The target is an SCP2 domain-containing protein from Neobacillus.

Target sequence: MIMIEILSKFVQALEHQAHVLPLIRKTDLQLHLEVNDQTAVLVFHNGEIFIKPDAVNQLTRFKISGTKDSFKLLLEGKEKLRKLERTGRLEVIAPLRTTLLLESIFYLTRPDDYLEKII

Starting antibody Fv, with heavy (H:) and light (L:) chains each numbered sequentially: VH: QVQLVQSGAEVKKPGSSVKVSCKASGYTFTDYAISWVRQAPGQGLEYLGYIFPSSGGANYNDKFKGRVTITADKSTSTAYMELSSLRSEDTAVYYCARIADPSDIHDLLVWGQGTMVTVSS VL: DVVMTQSPLSLPVTLGQPASISCRSSQSVLTALGSNILYWFQQRPGQSPRRLIYKASNRDSGVPDRFSGSGSGTDFTLKISRVEAEDVGVYYCMQGYTSLPTFGQGTKLEIK

Structure prediction before any mutation:
């Protein structure tokens, strides 16, 4: 599944981008990402970010579901989370405050721009 | 329990190609990048590139400039490194290594046993 | 490319004595999140490399506490507080900060 590669690039880029760090330090949540029939969890904890690609039995309060193409737009910072939600391209299960926080993190992180010079 | 098992030693002539295999077990193959590193006899370690098996996306050290091809076969959980236009200085032990987790793409935790490739006329 | 420079390249040590290996990078390997993307590997004779230290100072599981890593930015040190016979081998630092990971030249640790 292409999603693990995109998530890995997203996390690496985020770790090099100081303008997103204030949002990361205030974030403590597990975000369930469901792409077609595949899942991964993005964990924000204690100023750290990591991916749980193996089985996740923990119930999470926050989930984003959708297609590979929609997740690619989101994780590459090419489209805002709430626009993807409003147009039916992603389903978001989270409170508005959390959705806006995630939107800021995903939109301010530009892995392709960053990774063109590093990877 | 995570294990990477590489193909056996090879002796090659200059100008030919070699393809080394790396069979993965004990984990979900598509969730972790595989890197390739080589070590000439009595020398240090040199990074060749990596692959994400899920997409087949590979990245390479520019030093090898099109001579290295890294691929993965999801159905057999096997990664491959092919080095073409072999020269005597390509004589080395070739290692595959898996990252510790997807969050750190260069954190090489699990190493294969190595494959000796000897290039001689 | 980021150049990783180790010193010394050869390190003869008396059993039970301390050992110290320096690693310097040509540019900082400290991320904006405060992590140093710097690793130490041990390669015993005839074996594959083994990760000892990740993120500059974190010991891998099963690595004895006589091994410690320190440093930040461009200057890093691996210390062995009391060298044992099993510590013989070559030690490499590696940066994983850039898209092309690069290794130091290696430090060969030998018992006098």

All structures and outcomes here are computed predictions, and none has been confirmed by experiment.

Round 1. H:Gly57 only grazes target Glu5, while L:Leu33 rests against target Glu15 and Leu21. Do H:Gly57Asn and L:Leu33Phe hurt binding?

Result: No, they are predicted to help, and the pair becomes the baseline. H:Asn57 hydrogen-bonds to Glu5, and L:Phe33 additionally reaches target Leu14 and Ile24. The larger ring probably fills this hydrophobic patch better.

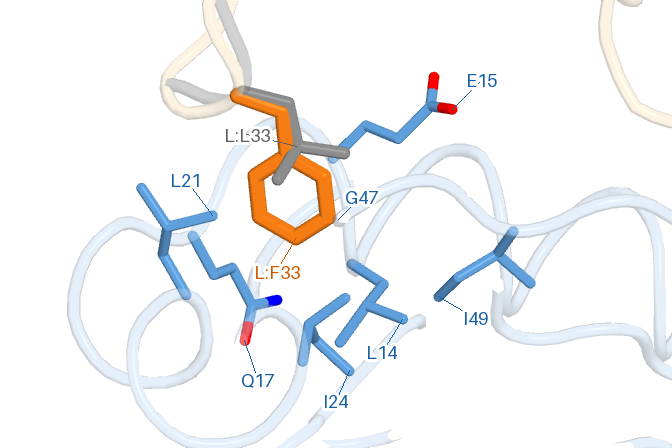
L:Leu33Phe beside target Leu14, Glu15, Leu21 and Ile24, with the old side chain gray, the new one orange and the target blue. In every panel, a dashed line is a polar contact in that particular model; only those that persist from model to model count as bonds in the text.

Round 2. H:Asp31 touches target Pro53, and H:Ser103 hydrogen-bonds to the backbone of target Ile51. What outcome is expected from H:Asp31Ala with H:Ser103Met?

Result: Binding is likely much impaired relative to the baseline. The variant cannot be placed reliably, so its contacts are unknown. Methionine cannot replace serine's hydrogen bond and may be too bulky beside the target strand.

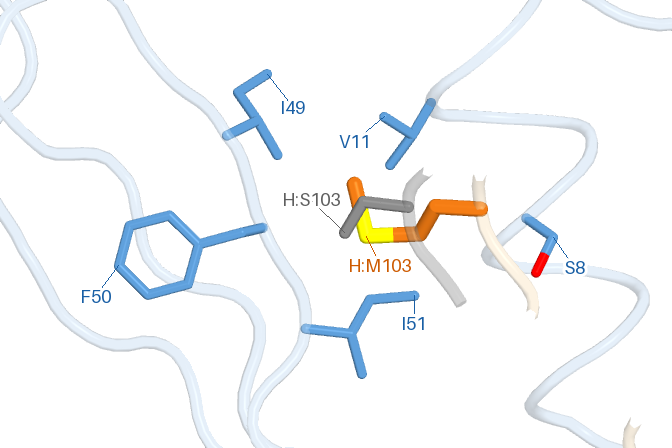
H:Ser103Met beside target Phe50 and Ile51.

Round 3. H:Ser54 hydrogen-bonds to the backbone of target Met1, and L:Tyr97 lies against target His16. Do H:Ser54Trp and L:Tyr97Gln make a weaker binder?

Result: Yes, a far weaker one is predicted. No dependable pose emerges, though crowding by tryptophan or loss of the ring beside His16 could be responsible.

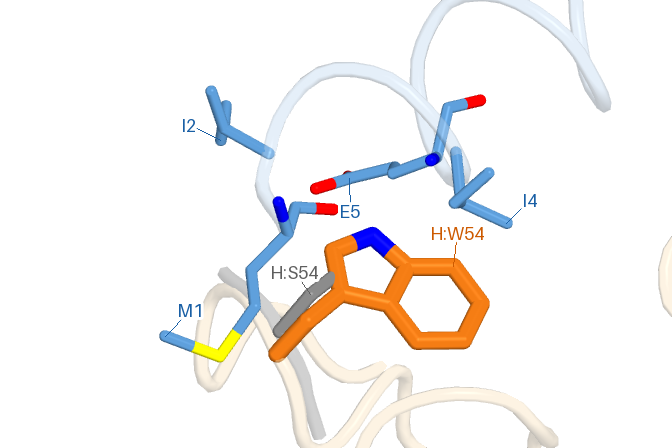
H:Ser54Trp beside target Met1, Ile2, Ile4 and Glu5.

Round 4. Neither H:His106 nor L:Ser35 keeps steady contact with the target. If the baseline acquires H:His106Phe and L:Ser35Lys, which way does binding move?

Result: Upward, by the prediction, and both mutations carry forward. L:Lys35 forms a salt bridge with target Glu15 and touches Glu48, while H:Phe106 only brushes target Gln12. A positive charge near these acids is the likelier source of the gain.

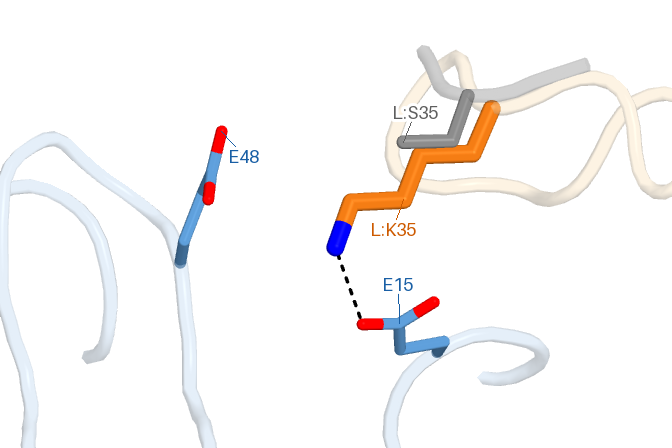
L:Ser35Lys beside target Glu15 and Glu48.

Round 5. L:Phe33 covers the patch around target Leu14, and L:Lys35 pairs with target Glu15. Would you expect L:Phe33Leu and L:Lys35Ser to help engagement?

Result: No, they are expected to hinder it. L:Leu33 picks up target Ile49 but loses Leu14 and a backbone hydrogen bond to Glu15, and L:Ser35 makes no lasting contact. Both poorer packing and the missing salt bridge may count.

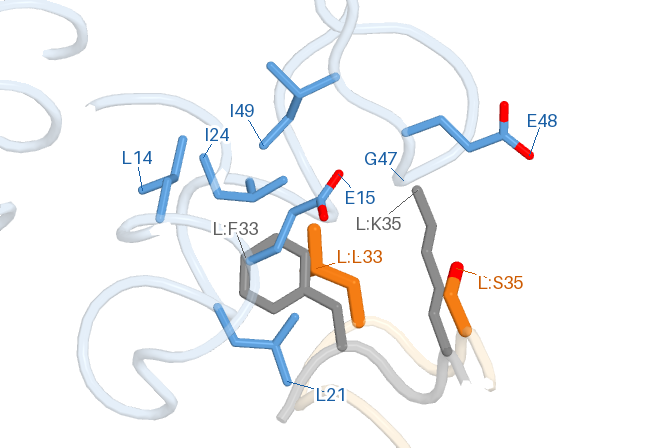
L:Phe33Leu and L:Lys35Ser beside target Leu14, Glu15, Glu48 and Ile49.

Round 6. H:Asp31 touches target Pro53, and H:Asn57 hydrogen-bonds to target Glu5. Is H:Asp31Tyr with H:Asn57Asp an improvement over the baseline?

Result: No, it is modelled as about on par, and the baseline stays. H:Tyr31 spreads onto target Met1 and Asp54, while H:Asp57 puts a negative charge near Glu5. Extra packing and repulsion may cancel.

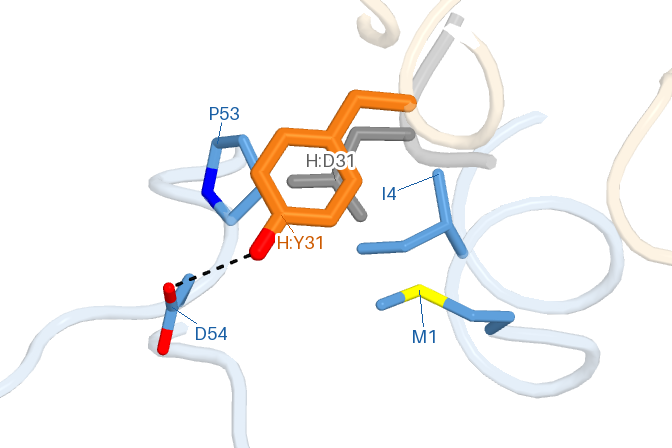
H:Asp31Tyr beside target Met1, Pro53 and Asp54.

Round 7. H:Ile105, in CDR-H3, lies along target Ser8, Lys9 and Gln12, and L:Tyr97 meets target His16. Do H:Ile105Thr and L:Tyr97Ser hurt binding?

Result: Yes, predicted binding falls sharply. H:Thr105 loses steady contact, and L:Ser97 only skims target His16 and Tyr114. Both side chains seem too small to reach the helix well.

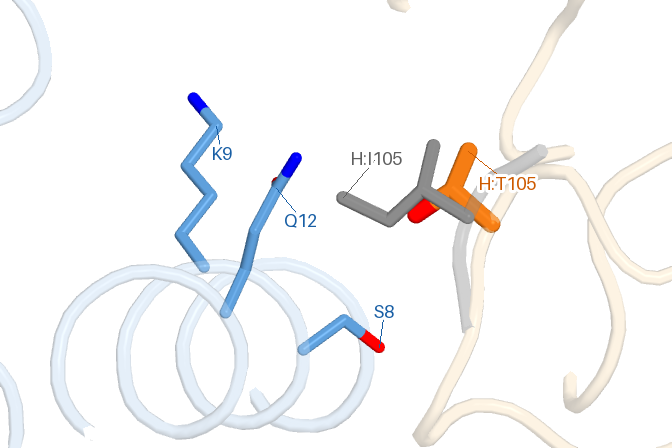
H:Ile105Thr beside target Ser8, Lys9 and Gln12.

Round 8. H:Phe52, in CDR-H2, sits against target Glu5 and Ser8, and L:Phe33 fills the hydrophobic patch. What outcome is expected from H:Phe52Lys with L:Phe33Ser?

Result: Binding is likely far below the baseline. The model settles on no trustworthy arrangement, plausibly because two aromatic packing surfaces give way to polar groups at once.

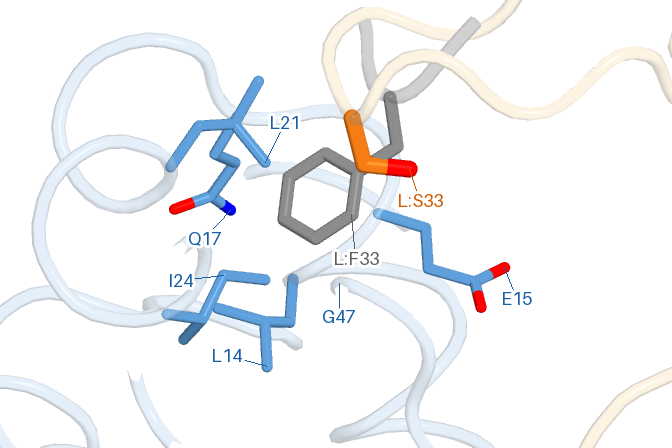
L:Phe33Ser beside target Leu14, Leu21 and Ile24.

Round 9. L:Phe33 touches target Leu14, Glu15, Leu21 and Ile24, and L:Tyr97 touches target His16. Do L:Phe33Ile and L:Tyr97Leu make a weaker binder?

Result: Yes, weaker in the prediction. L:Leu97 still meets His16, but L:Ile33 loses Leu14 and Ile24, and L:Thr31 slips off Glu15. The patch seems to reward reach and shape as well as hydrophobicity.

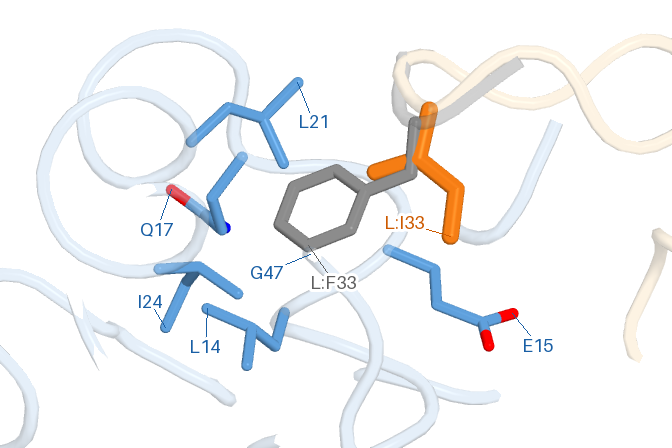
L:Phe33Ile beside target Leu14, Glu15, Leu21 and Ile24.

Round 10. H:Phe52 rests on target Glu5 and Ser8, and H:Asn57 hydrogen-bonds to that glutamate. With H:Phe52Tyr and H:Asn57Lys, which way does binding move?

Result: Downward, as modelled. H:Tyr52 keeps the same partners, while H:Lys57 hardly reaches Glu5 and forms no salt bridge despite its opposite charge. The cost could lie in the lost hydrogen bond or in accommodating either new side chain.

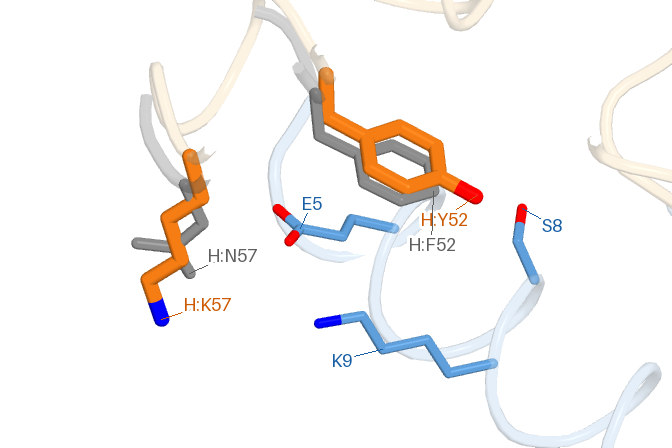
H:Phe52Tyr and H:Asn57Lys beside target Glu5, Ser8 and Lys9.

Round 11. H:Phe52 lies on the target helix at Glu5 and Ser8, while L:Thr98 has no steady partner. Would you expect H:Phe52Arg and L:Thr98Ala to help engagement?

Result: No, they are predicted to hinder it greatly. L:Ala98 still has no steady partner. H:Arg52 hydrogen-bonds to Ser8 but lies against the like-charged target Lys9. Nearby contacts reshuffle, with H:Ser54 switching its hydrogen bond from target Met1 to Glu5 and H:Asn57 losing its own. Arginine probably disturbs how the loop sits.

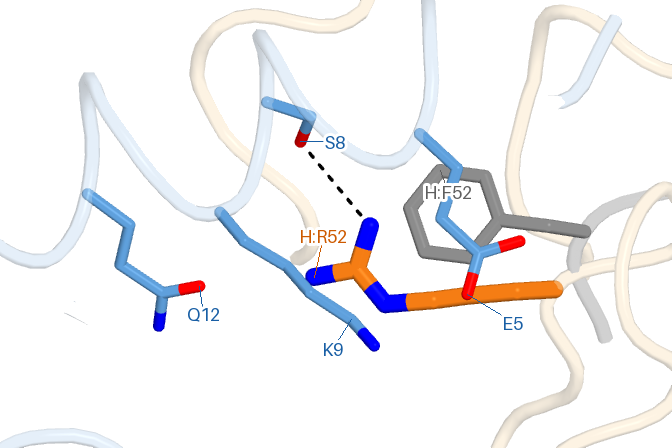
H:Phe52Arg beside target Glu5, Ser8 and Lys9.

Round 12. H:Phe52 contacts target Glu5 and Ser8, and L:Lys35 forms a salt bridge with target Glu15. Is H:Phe52Asn with L:Lys35Tyr an improvement?

Result: No, it is a large predicted step backward. The pose is too uncertain to read, but removing both a packing ring and a charge pair is a plausible cause.

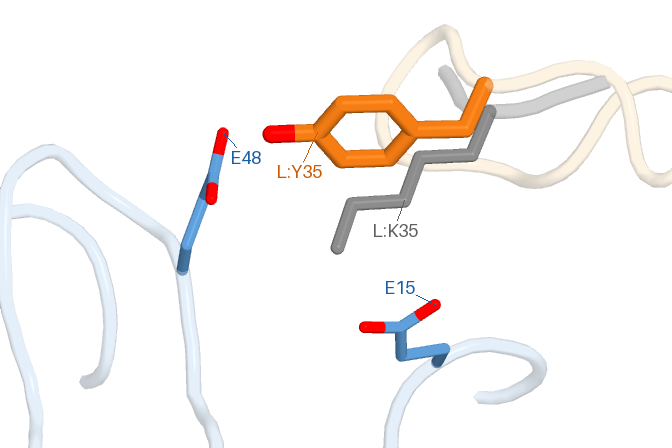
L:Lys35Tyr, laid onto the earlier design's pose, beside target Glu15 and Glu48.

Round 13. H:Asn57 hydrogen-bonds to target Glu5, and L:Phe33 covers target Leu14, Glu15, Leu21 and Ile24. Do H:Asn57Ser and L:Phe33Leu hurt binding?

Result: Yes, computed binding suffers. H:Ser57 preserves the hydrogen bond, whereas L:Leu33 gives up Leu14 and the backbone bond to Glu15. That points toward the missing ring, although heavy-chain contact with target Pro53 also disappears.

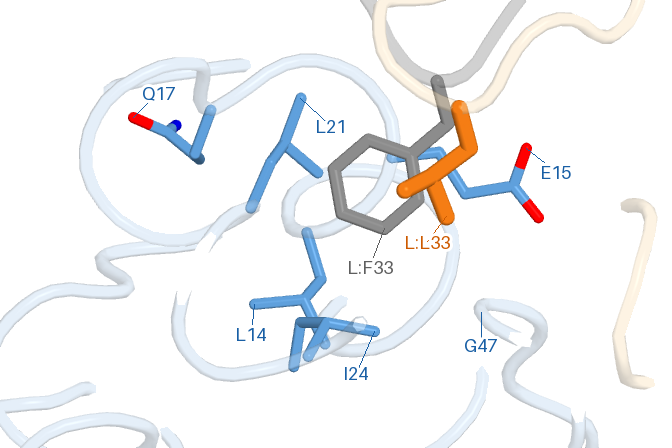
L:Phe33Leu beside target Leu14, Glu15, Leu21 and Ile24.

Round 14. L:Phe33 occupies the same patch, and L:Tyr97 leans on target His16. What outcome is expected from L:Phe33Leu with L:Tyr97Phe?

Result: Binding is predicted to be impaired. L:Phe97 stays against His16 and makes a backbone hydrogen bond to it. L:Leu33 gains target Ile49 but again misses Leu14, which suggests that it is the costlier mutation.

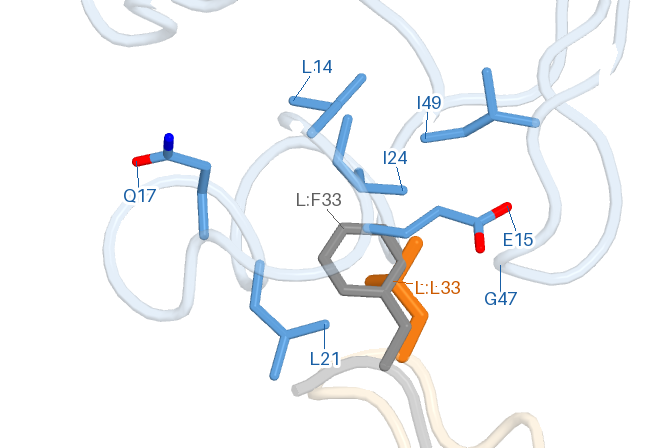
L:Phe33Leu beside target Leu14, Leu21, Ile24 and Ile49.

Round 15. H:Asp31 touches target Pro53, while H:Pro102 meets target Ile51 and Pro53 and makes a backbone hydrogen bond to Ser8. Do H:Asp31Asn and H:Pro102Ile make a weaker binder?

Result: Yes, the model finds it weaker. H:Asn31 merely brushes target Ile4, but H:Ile102 keeps proline's partners and adds Ile4. The contacts do not readily explain the drop, though proline's rigidity may help shape CDR-H3.

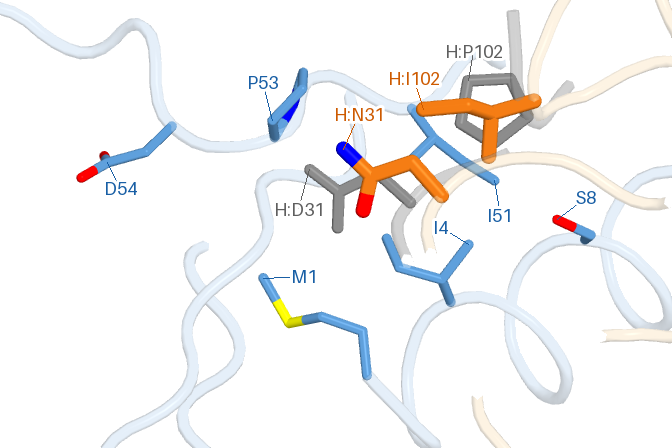
H:Pro102Ile and H:Asp31Asn beside target Ile4, Ser8, Ile51 and Pro53.

Round 16. H:Asn57 hydrogen-bonds to target Glu5, and L:Ser99, in CDR-L3, touches target Ile119. If the baseline acquires H:Asn57Gly and L:Ser99Pro, which way does binding move?

Result: Upward, in the prediction, and this becomes the baseline. L:Pro99 nestles against target Tyr114, Leu115, Lys117 and Ile118. H:Gly57 gives up the hydrogen bond, while H:Phe52 gains target Ile4. Proline's nonpolar ring probably suits the C-terminal helix, and the asparagine appears dispensable here.

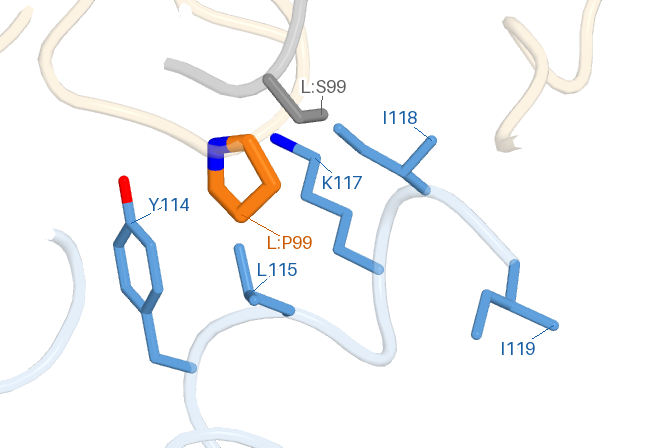
L:Ser99Pro beside target Tyr114, Leu115, Lys117, Ile118 and Ile119.

Round 17. H:Thr30 grazes target Met1 and Ile4, and L:Lys35 now forms salt bridges with target Glu15 and Glu48. Would you expect H:Thr30Phe and L:Lys35Tyr to help engagement?

Result: No, they are expected to hinder it severely. H:Phe30 scarcely meets Met1. L:Tyr35 hydrogen-bonds to Glu15 but loses Glu48, and a neutral hydroxyl is probably a poor substitute for the charge.

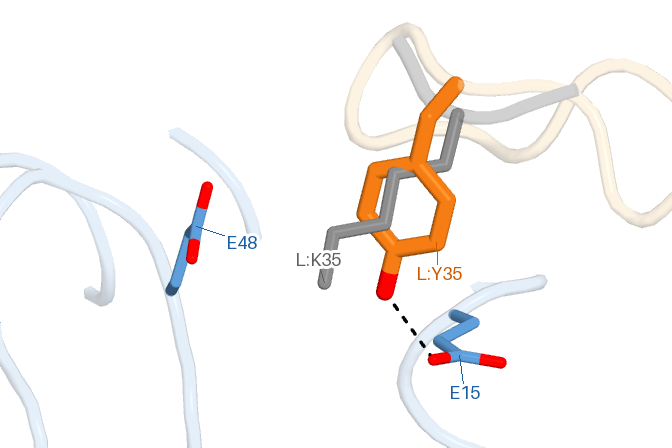
L:Lys35Tyr beside target Glu15 and Glu48.

Which design comes out best? The round 16 variant does, ranking far above the start with a moderately confident predicted interface. It carries H:His106Phe, L:Leu33Phe, L:Ser35Lys and L:Ser99Pro, with H:Gly57 restored.

Final sequence: VH: QVQLVQSGAEVKKPGSSVKVSCKASGYTFTDYAISWVRQAPGQGLEYLGYIFPSSGGANYNDKFKGRVTITADKSTSTAYMELSSLRSEDTAVYYCARIADPSDIFDLLVWGQGTMVTVSS VL: DVVMTQSPLSLPVTLGQPASISCRSSQSVLTAFGKNILYWFQQRPGQSPRRLIYKASNRDSGVPDRFSGSGSGTDFTLKISRVEAEDVGVYYCMQGYTPLPTFGQGTKLEIK

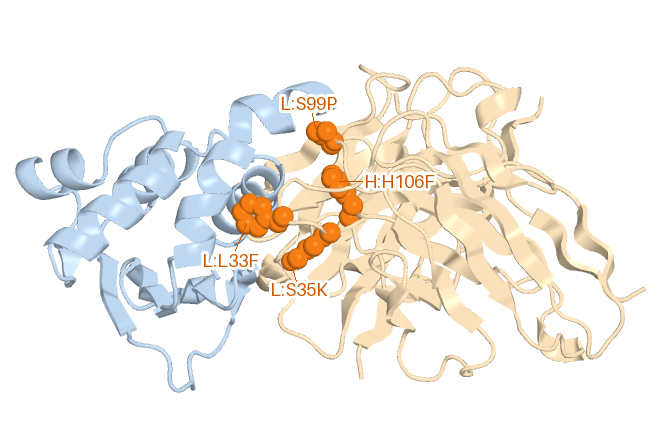
The whole final complex, with the target pale blue, the binder pale orange and side chains that differ from the start as orange spheres.

What does this target want from a binder? Because the mutations come in pairs, each position's role is an inference. On the light chain, the predictions favor the aromatic L:Phe33 over target Leu14, Leu21 and Ile24, and the positive L:Lys35 at target Glu15 and Glu48. They also favor the compact, nonpolar L:Pro99 on the target's C-terminal helix, and probably a ring such as L:Tyr97 against target His16.

On the heavy chain, they favor the hydrophobic H:Phe52 and H:Ile105 along the target's first helix, the rigid H:Pro102 against target Ile4 and Ile51, and the small H:Ser103 bonding to the Ile51 backbone. H:Asp31 and H:Gly57 look more negotiable, and H:Phe106 has no clear contact role.

The predictions argue against shrinking the hydrophobic side chains or making them polar, replacing H:Phe52 with a charged residue, and removing the charge of L:Lys35. More tentatively, they disfavor bulky residues in place of H:Ser54 or H:Ser103.